# Reading the interface between a minibinder and RsgA

Target, the bacterial small ribosomal subunit biogenesis GTPase RsgA: MIEPLTGKVLRSIRGHFWVAAGDEVFHCLARDSLIKASKGSTPLTVGDDVRFELVDEANREGIIIEVLPRRTKLSRRVQPSSSEGSGYEDVVAANVDQLVIVASVRQPPLRPGLIDRYLVAAGKGGLDPIICLNKIDLAQPREVEPVVEIYRDLGYPVILTSARSGQGVDELRHHLKDKISVFAGHSGVGKSTLLKQLCPGIEVKVAEVNPKTGRGRHATTAAQLVPLPEGGYVIDTPGIRQFGLWDLTLEDVQTYFVEIAEAARGCRFRDCSHTVEPGCAVRQAVQQGRIHPQRLEHFLRLREESKQARAF

Starting minibinder, 67 residues: DEAEVRRLEGEAARLLAQIRAVQEAHRGGDPDMMAYLGRWYSLFTQWLFVLRRLHRARERLARRRAQ

Computed backbone of the complex, before any changes:
Amino acid sequence: MIEPLTGKVLRSIRGHFWVAAGDEVFHCLARDSLIKASKGSTPLTVGDDVRFELVDEANREGIIIEVLPRRTKLSRRVQPSSSEGSGYEDVVAANVDQLVIVASVRQPPLRPGLIDRYLVAAGKGGLDPIICLNKIDLAQPREVEPVVEIYRDLGYPVILTSARSGQGVDELRHHLKDKISVFAGHSGVGKSTLLKQLCPGIEVKVAEVNPKTGRGRHATTAAQLVPLPEGGYVIDTPGIRQFGLWDLTLEDVQTYFVEIAEAARGCRFRDCSHTVEPGCAVRQAVQQGRIHPQRLEHFLRLREESKQARAF
Amino acid sequence: DEAEVRRLEGEAARLLAQIRAVQEAHRGGDPDMMAYLGRWYSLFTQWLFVLRRLHRARERLARRRAQ
Repeated sequence: MIEPLTGKVLRSIRGHFWVAAGDEVFHCLARDSLIKASKGSTPLTVGDDVRFELVDEANREGIIIEVLPRRTKLSRRVQPSSSEGSGYEDVVAANVDQLVIVASVRQPPLRPGLIDRYLVAAGKGGLDPIICLNKIDLAQPREVEPVVEIYRDLGYPVILTSARSGQGVDELRHHLKDKISVFAGHSGVGKSTLLKQLCPGIEVKVAEVNPKTGRGRHATTAAQLVPLPEGGYVIDTPGIRQFGLWDLTLEDVQTYFVEIAEAARGCRFRDCSHTVEPGCAVRQAVQQGRIHPQRLEHFLRLREESKQARAF
Repeated sequence: DEAEVRRLEGEAARLLAQIRAVQEAHRGGDPDMMAYLGRWYSLFTQWLFVLRRLHRARERLARRRAQ
């Protein structure tokens, strides 16, 4: 009896899986019992660690027989119908460790409220955030240090990078080693340039274009893992919207501004808005310097945005 | 250890050329998407392992030159 191999799912397309084991990649199908045993959630996806049996060793073909316990998952809810009860969880990726938040200090100007939005998204997704302040070569140290202090005081890693000069890239690379990371950042912050330096495979894209279809390539709708030379992976995706992390609920905001959530336990009123109420522990913490005023400002703003999004 | 760096640079270039050739053959109408992806991922993984070895070899060479 040949013992099963252990591997990691790099890509999933229509019930077909490419599984890395050592320096080899195996084309696998999943055993029907794995698929049929799943209820309400995706049984097997990109990032899963699996056990598989070889079916055809010469052609590197196998069958996945077991999905190992997930450390994390990125999922989005398929809207339930009243006839189906709770709905279906679409697990888009498994075992993603980190969200790298890329923000530029210049061109475009830094928008700390977006950093805070991505930190909430990281909390929602169970991801460890890393804040990457990019294009540092365009800014004076005194412009950057106040932002760095806010987030480092909260315990978040902040890495200063310049993709142009290469400053900070080795430090960031060290954080990525042996991790599965997703990158987020708005247009123009230098995310793609930084990724090209960190991950040479990102430029060697899987060419899945069907010349006859031109657009809407079927193979580009799923996430895929791009291996890093130093160990670990980057998820190759056009944005975090595919992981359901952009549309934040009121509960997400209240939960994942972590220092505000913690201080709020001391508020006199359980429904405290942290704006006008007497006995507000959050405002007291701001006054005492335990919560930065900018963080409360952004919390209130994002909370209001999450209420208005529900109105649509 | 300059010879090792040059050898690994050659191997990396050869594997990248093979990846490109597989991509071009797929664009040219190879209809078997599953065989393409299997071949592509195999070559891509080998290429990355060569790049890892190259990185280490370049670090060793740099340390020796600093002495």

The binder meets RsgA mainly through its second helix. The site includes target strands bearing Trp18, Val25 and His27, a loop at Asp23, another loop from Pro200 to Ala207, and the stretch around Pro227 and Pro229.

Every effect described here rests on how a predicted interface is scored, so structures and outcomes alike are computed, not measured. Each design is made from, and compared with, the best one so far, called the template.

## 1. R20E

Binder Arg20, in the first helix, only grazes target Glu203. What does reversing its charge do?

Prediction: The design is predicted to bind worse, and the template stays. No reliable pose emerges, so repulsion from target Glu203 is only a plausible guess.

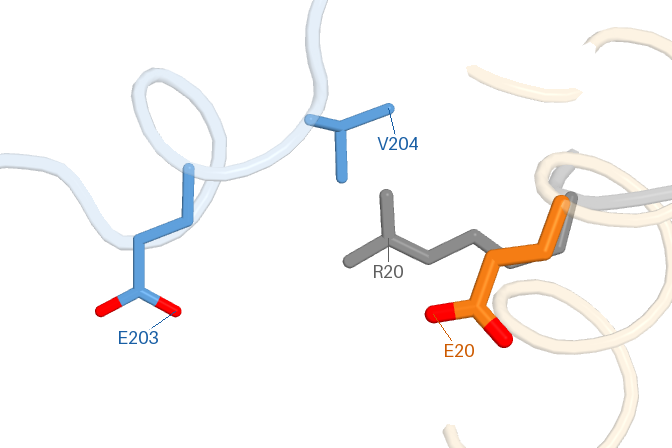
R20E beside target Glu203 and Val204, with the old side chain gray, the new one orange and target residues blue. These views use one predicted model apiece and draw its polar contacts as dashes; the description keeps to bonds found in a majority of the models.

## 2. A35P and W40F

In the binder's second helix, Ala35 has no lasting target contact, while Trp40 lies against target Val204, Lys205 and Val206. How do proline and a smaller ring fare?

Prediction: Predicted affinity rises, and both swaps enter the template. The pose shifts: Phe40 keeps both valines, binder Pro31 reaches target Ala207 and Gly216, and the backbone of binder Asp32 hydrogen-bonds to target Arg14. Pro35 makes no steady contact but might reshape the nearby loop, so neither swap can take the credit alone.

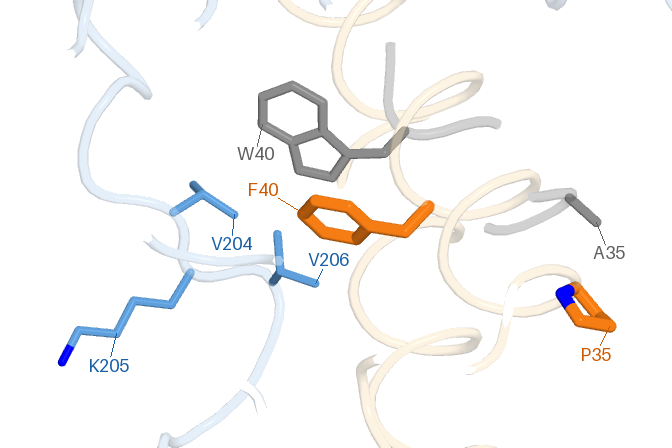
W40F and A35P, with target Val204, Lys205 and Val206.

## 3. R52W

Binder Arg52, further along the second helix, rests on target Pro229. Can tryptophan take its place?

Prediction: Predicted affinity falls sharply, so arginine stays. The complex is too uncertain to read contacts from, but a rigid, uncharged ring may suit this spot near target Asp23 and Glu230 poorly.

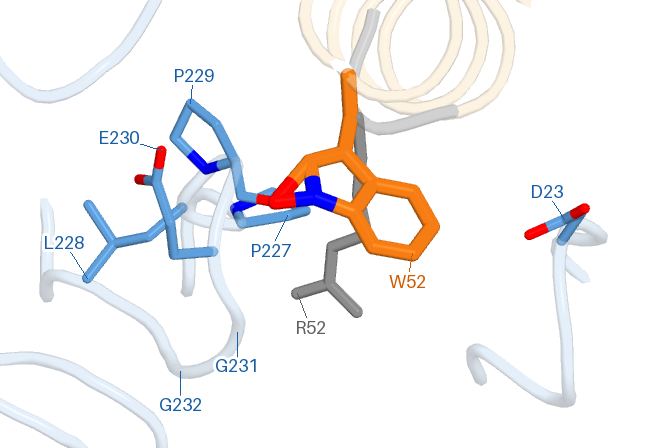
R52W with target Asp23 and Pro227 through Gly232.

## 4. M34E

Binder Met34, early in the second helix, touches target His16. What follows from making it acidic?

Prediction: The swap is predicted to weaken binding and is dropped. Glu34 hydrogen-bonds to the histidine, but binder Gln23 and Pro31 lose contacts. The new bond may not repay those losses and the cost of partly burying a charge.

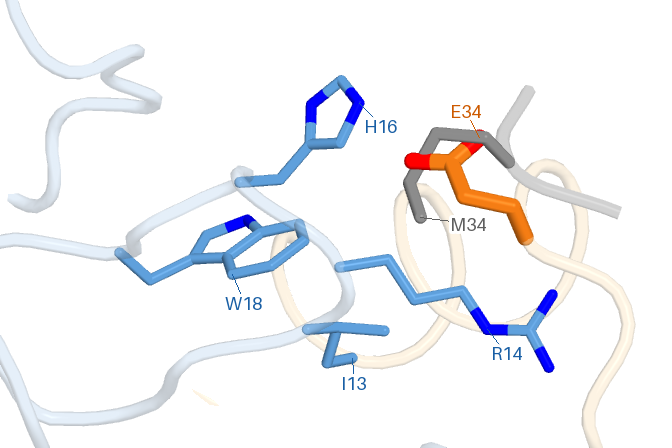
M34E with target Ile13, Arg14, His16 and Trp18.

## 5. W47S

Binder Trp47, midway along the second helix, covers target Gly201 and Val204. What happens with a small, polar serine?

Prediction: This design is predicted to bind worse, leaving the template unchanged. Ser47 has no steady contact, probably because it is too short to reach the target loop.

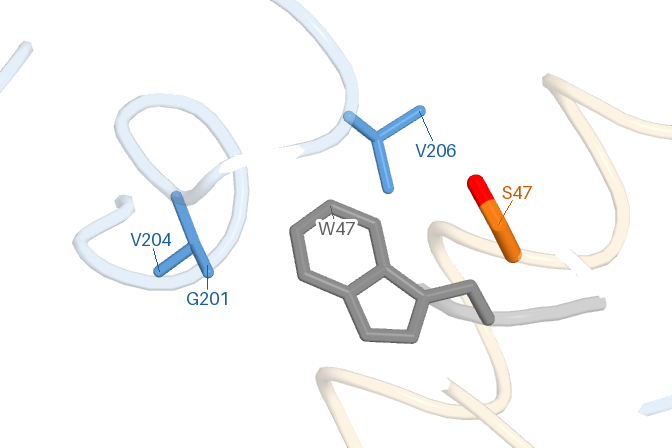
W47S with target Gly201, Val204 and Val206.

## 6. W47Y

What if tyrosine instead replaces binder Trp47 over target Gly201 and Val204?

Prediction: Predicted affinity is about level, and tryptophan stays. Tyr47 only brushes those residues, yet the comparison with serine suggests that an aromatic ring supplies enough bulk here.

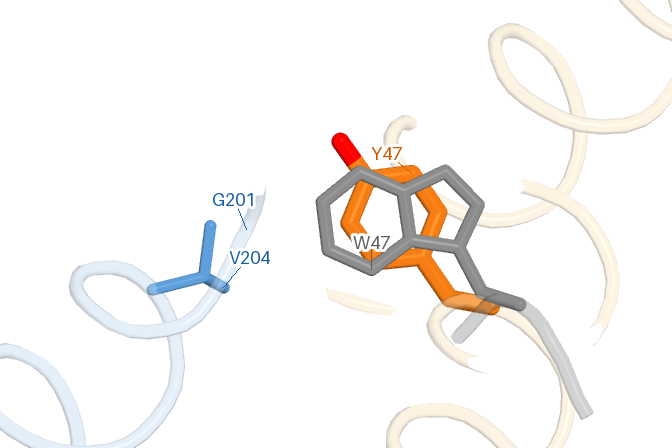
W47Y with target Gly201 and Val204.

## 7. G38V

Binder Gly38, in the second helix, scarcely reaches target Trp18 and His27. What does adding a branched side chain do?

Prediction: Predicted affinity rises greatly, and Val38 joins the template. It nestles against target His16, Trp18 and His27, while binder Met34 gains contact with target Ile13 and Arg14. Valine probably fills a gap over these rings, and replacing flexible glycine may also steady the helix.

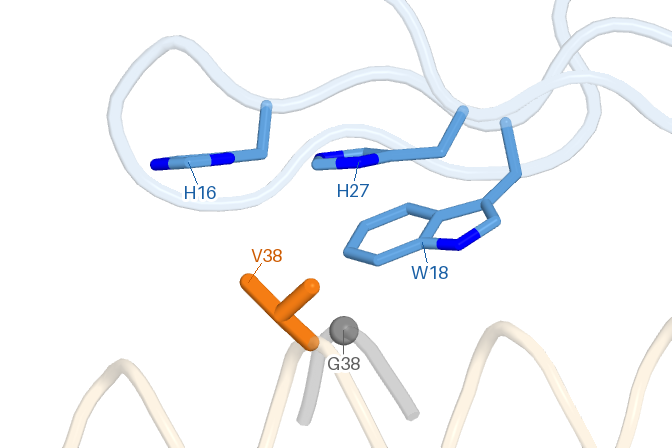
G38V with target His16, Trp18 and His27.

## 8. T45F

Binder Thr45, two helical turns on, touches target Leu10 and Val25. How does a much larger phenylalanine fare?

Prediction: The design is predicted to bind better and becomes the template. Phe45 keeps both contacts and adds target Arg11 and Trp18, likely burying more of the strands' nonpolar surface. Binder Pro31 and Asp32 also gain contacts around target Gly216.

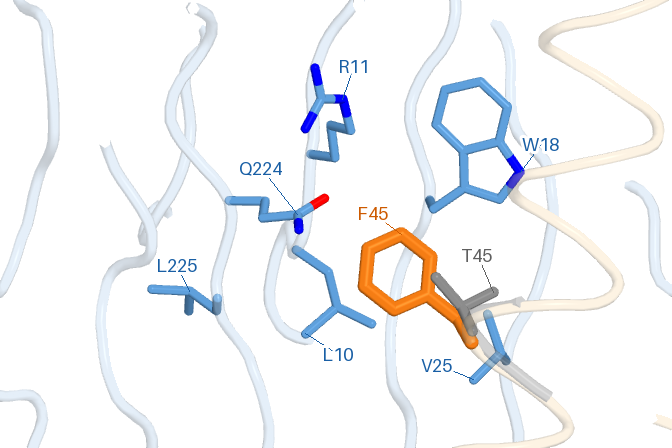
T45F with target Leu10, Arg11, Trp18 and Val25.

## 9. F44I

Next door, binder Phe44 leans on target Val204. What changes when isoleucine replaces the ring?

Prediction: Predicted binding hardly moves, and the template stands. Ile44 meets the same valine, suggesting that this contact does not need an aromatic side chain.

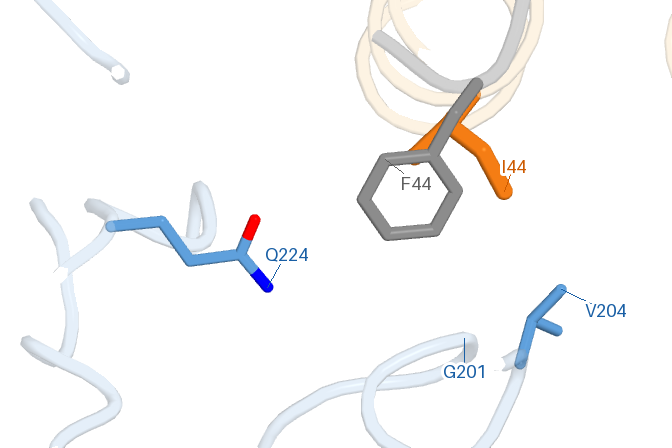
F44I with target Gly201, Val204 and Gln224.

## 10. V38T

Binder Val38 sits against target His16, Trp18 and His27. What does threonine, similar in shape but bearing a hydroxyl, do there?

Prediction: The design is predicted to bind about as well, and valine is retained. Thr38 loses the contact with target His16 but keeps the other two. A compact, branched shape seems to matter more than being wholly nonpolar.

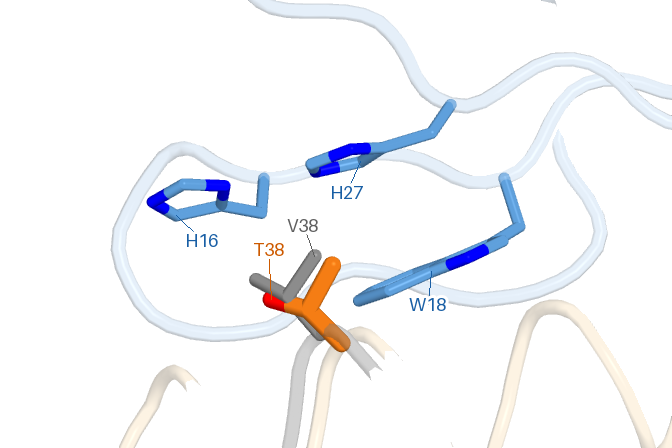
V38T with target His16, Trp18 and His27.

## 11. D32Y and F49N

Asp32, in the binder's loop, hydrogen-bonds to the backbone of target Gly216 and Ala219, and through its own backbone to target Arg14. Binder Phe49, in the second helix, contacts target Ala20, Asp23, Val25, Pro227 and Tyr233. What comes of adding one ring and removing another?

Prediction: The pair is predicted to weaken binding severely and is discarded. Tyr32 keeps the bonds to target Arg14 and Ala219 and touches His218, while Asn49 holds only target Asp23. Lost nonpolar packing at position 49 is a likely cause, though the swaps cannot be separated.

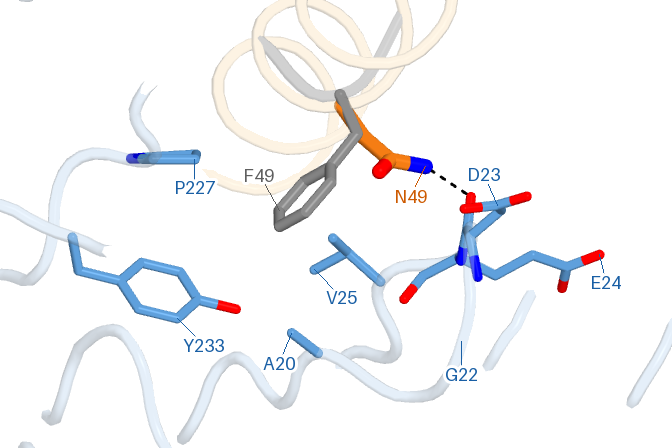
F49N with target Ala20, Asp23, Val25, Pro227 and Tyr233.

## 12. Y36W and F49L

Binder Tyr36, early in the second helix, touches target Val206 and hydrogen-bonds to its backbone. Binder Phe49 occupies the patch around target Val25 and Pro227. How do tryptophan and leucine compare?

Prediction: There is little change in predicted affinity, and neither swap is kept. Trp36 makes no steady contact, whereas Leu49 lies against target Asp23, Glu24, Val25 and Pro227. Leucine may preserve enough nonpolar packing, and the tyrosine's bond appears dispensable in this pairing.

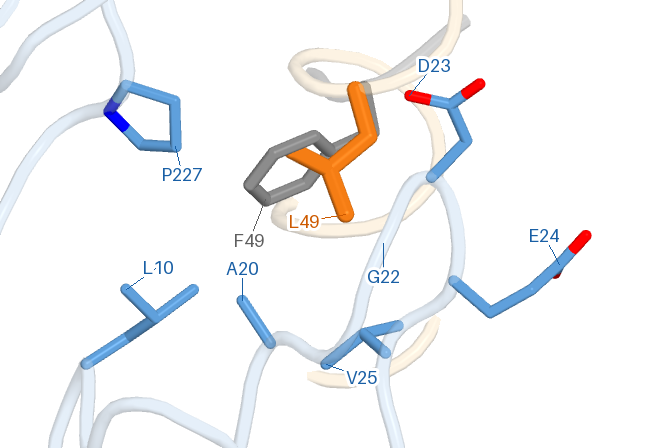
F49L with target Asp23, Glu24, Val25 and Pro227.

## 13. V38R and R52H

Binder Val38 contacts target His16, Trp18 and His27. Binder Arg52 touches target Pro229 and, in this template, forms a salt bridge with target Asp23. What if the first becomes arginine and the second histidine?

Prediction: Predicted affinity falls, so the template holds. Arg38 lies on target Trp18 and His27 and pairs with Glu61. His52 contacts target Pro227 through Pro229 but lacks the Asp23 bridge. Crowding at position 38, the missing bridge or lost binder loop contacts could each contribute.

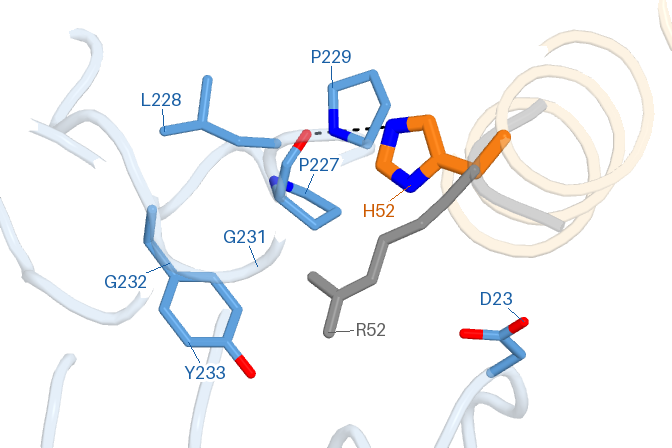
R52H with target Asp23, Pro227, Leu228 and Pro229.

## 14. F40I

Binder Phe40 spans target Val204 and Val206. What is the effect of isoleucine here?

Prediction: Modelled binding stays much the same, and phenylalanine remains. Ile40 touches only the second valine, which binder Gln23 and Phe44 now also reach, perhaps compensating.

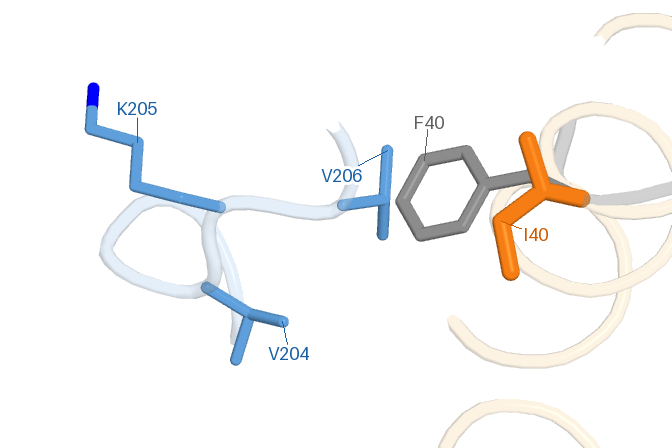
F40I with target Val204, Lys205 and Val206.

## 15. L37V

Binder Leu37, in the second helix, rests against target Ile13. Does shortening it matter?

Prediction: Predicted affinity is essentially unchanged, and the swap is not adopted. Val37 still reaches that isoleucine, so the smaller nonpolar group appears sufficient.

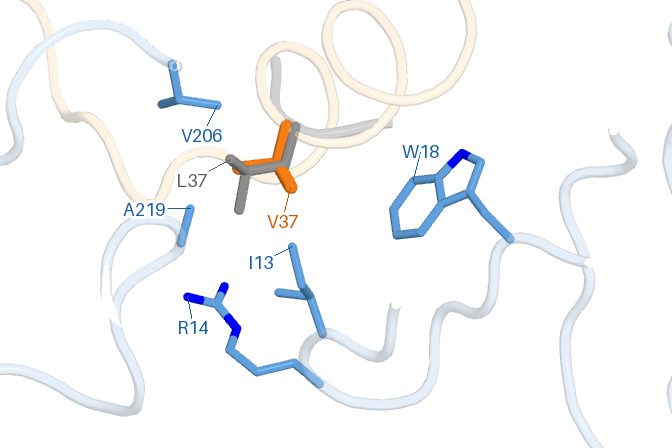
L37V with target Ile13, Arg14 and Trp18.

## 16. D32V and F49H

Binder Asp32 hydrogen-bonds to target Arg14, Gly216 and Ala219, while binder Phe49 covers the patch around target Val25 and Pro227. How does a nonpolar loop residue combine with a more polar ring?

Prediction: The design is predicted to bind worse and is set aside. It takes a different pose, with Val32 against target Ile13, Arg14 and His16, and His49 hydrogen-bonded to target Asp23, its only partner. Losing the loop's hydrogen bonds, the nonpolar packing or both may be responsible.

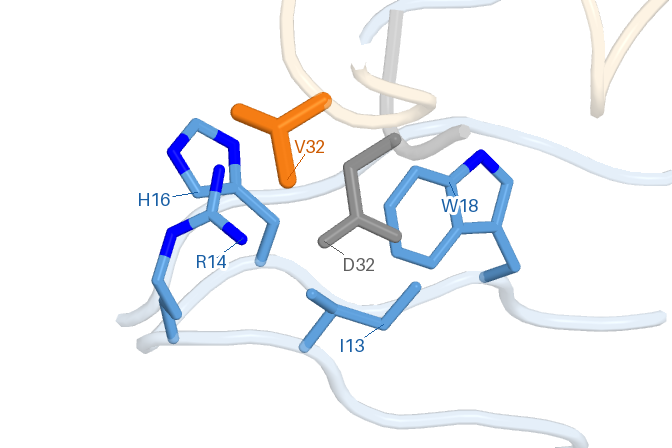
D32V with target Ile13, Arg14, His16 and Trp18, the old binder laid onto the new pose.

## What this target wants

The best design overall is design 8, carrying A35P, G38V, W40F and T45F. Its interface is modelled with confidence, and it is predicted to bind far better than the start.

Its sequence: DEAEVRRLEGEAARLLAQIRAVQEAHRGGDPDMMPYLVRFYSLFFQWLFVLRRLHRARERLARRRAQ

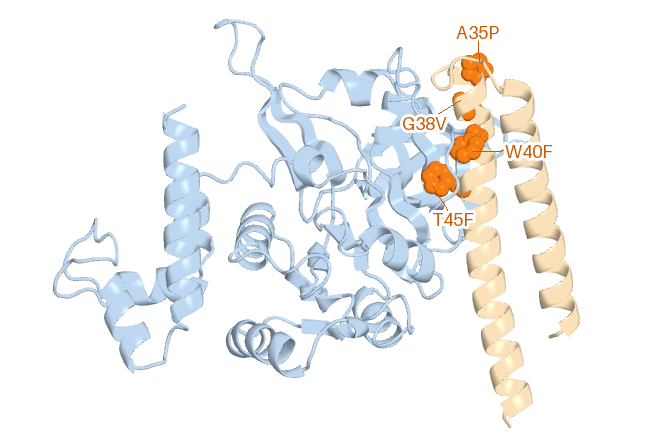
The whole final complex, target pale blue and binder pale orange, with side chains that differ from the start as orange spheres.

The predictions most clearly favor filling the space over the target strands around Trp18. That means a compact, branched valine or threonine at binder position 38 and a large nonpolar ring at 45.

Along the target loop from Gly201 to Val206, they favor an aromatic residue over serine at binder position 47 and accept phenylalanine or isoleucine at 40 or 44. Binder Pro35 and Phe40 are supported as a gain only together. Binder position 37, against target Ile13, takes leucine or valine.

Near target Asp23 and Pro227, the favored designs have phenylalanine or leucine at binder position 49 and arginine at 52. They also keep Asp32 in the binder's loop, though the evidence for 32 and 49 comes entirely from paired swaps. Binder Tyr41 makes broad contact but is never varied.

In the binder, the predictions argue against glutamate at 20 or 34, tryptophan at 52, Arg38 combined with His52, and a polar residue at 49 combined with loss of Asp32. Several of these designs form a new hydrogen bond or salt bridge and still lose predicted affinity, so each new contact must be weighed against what the swap gives up.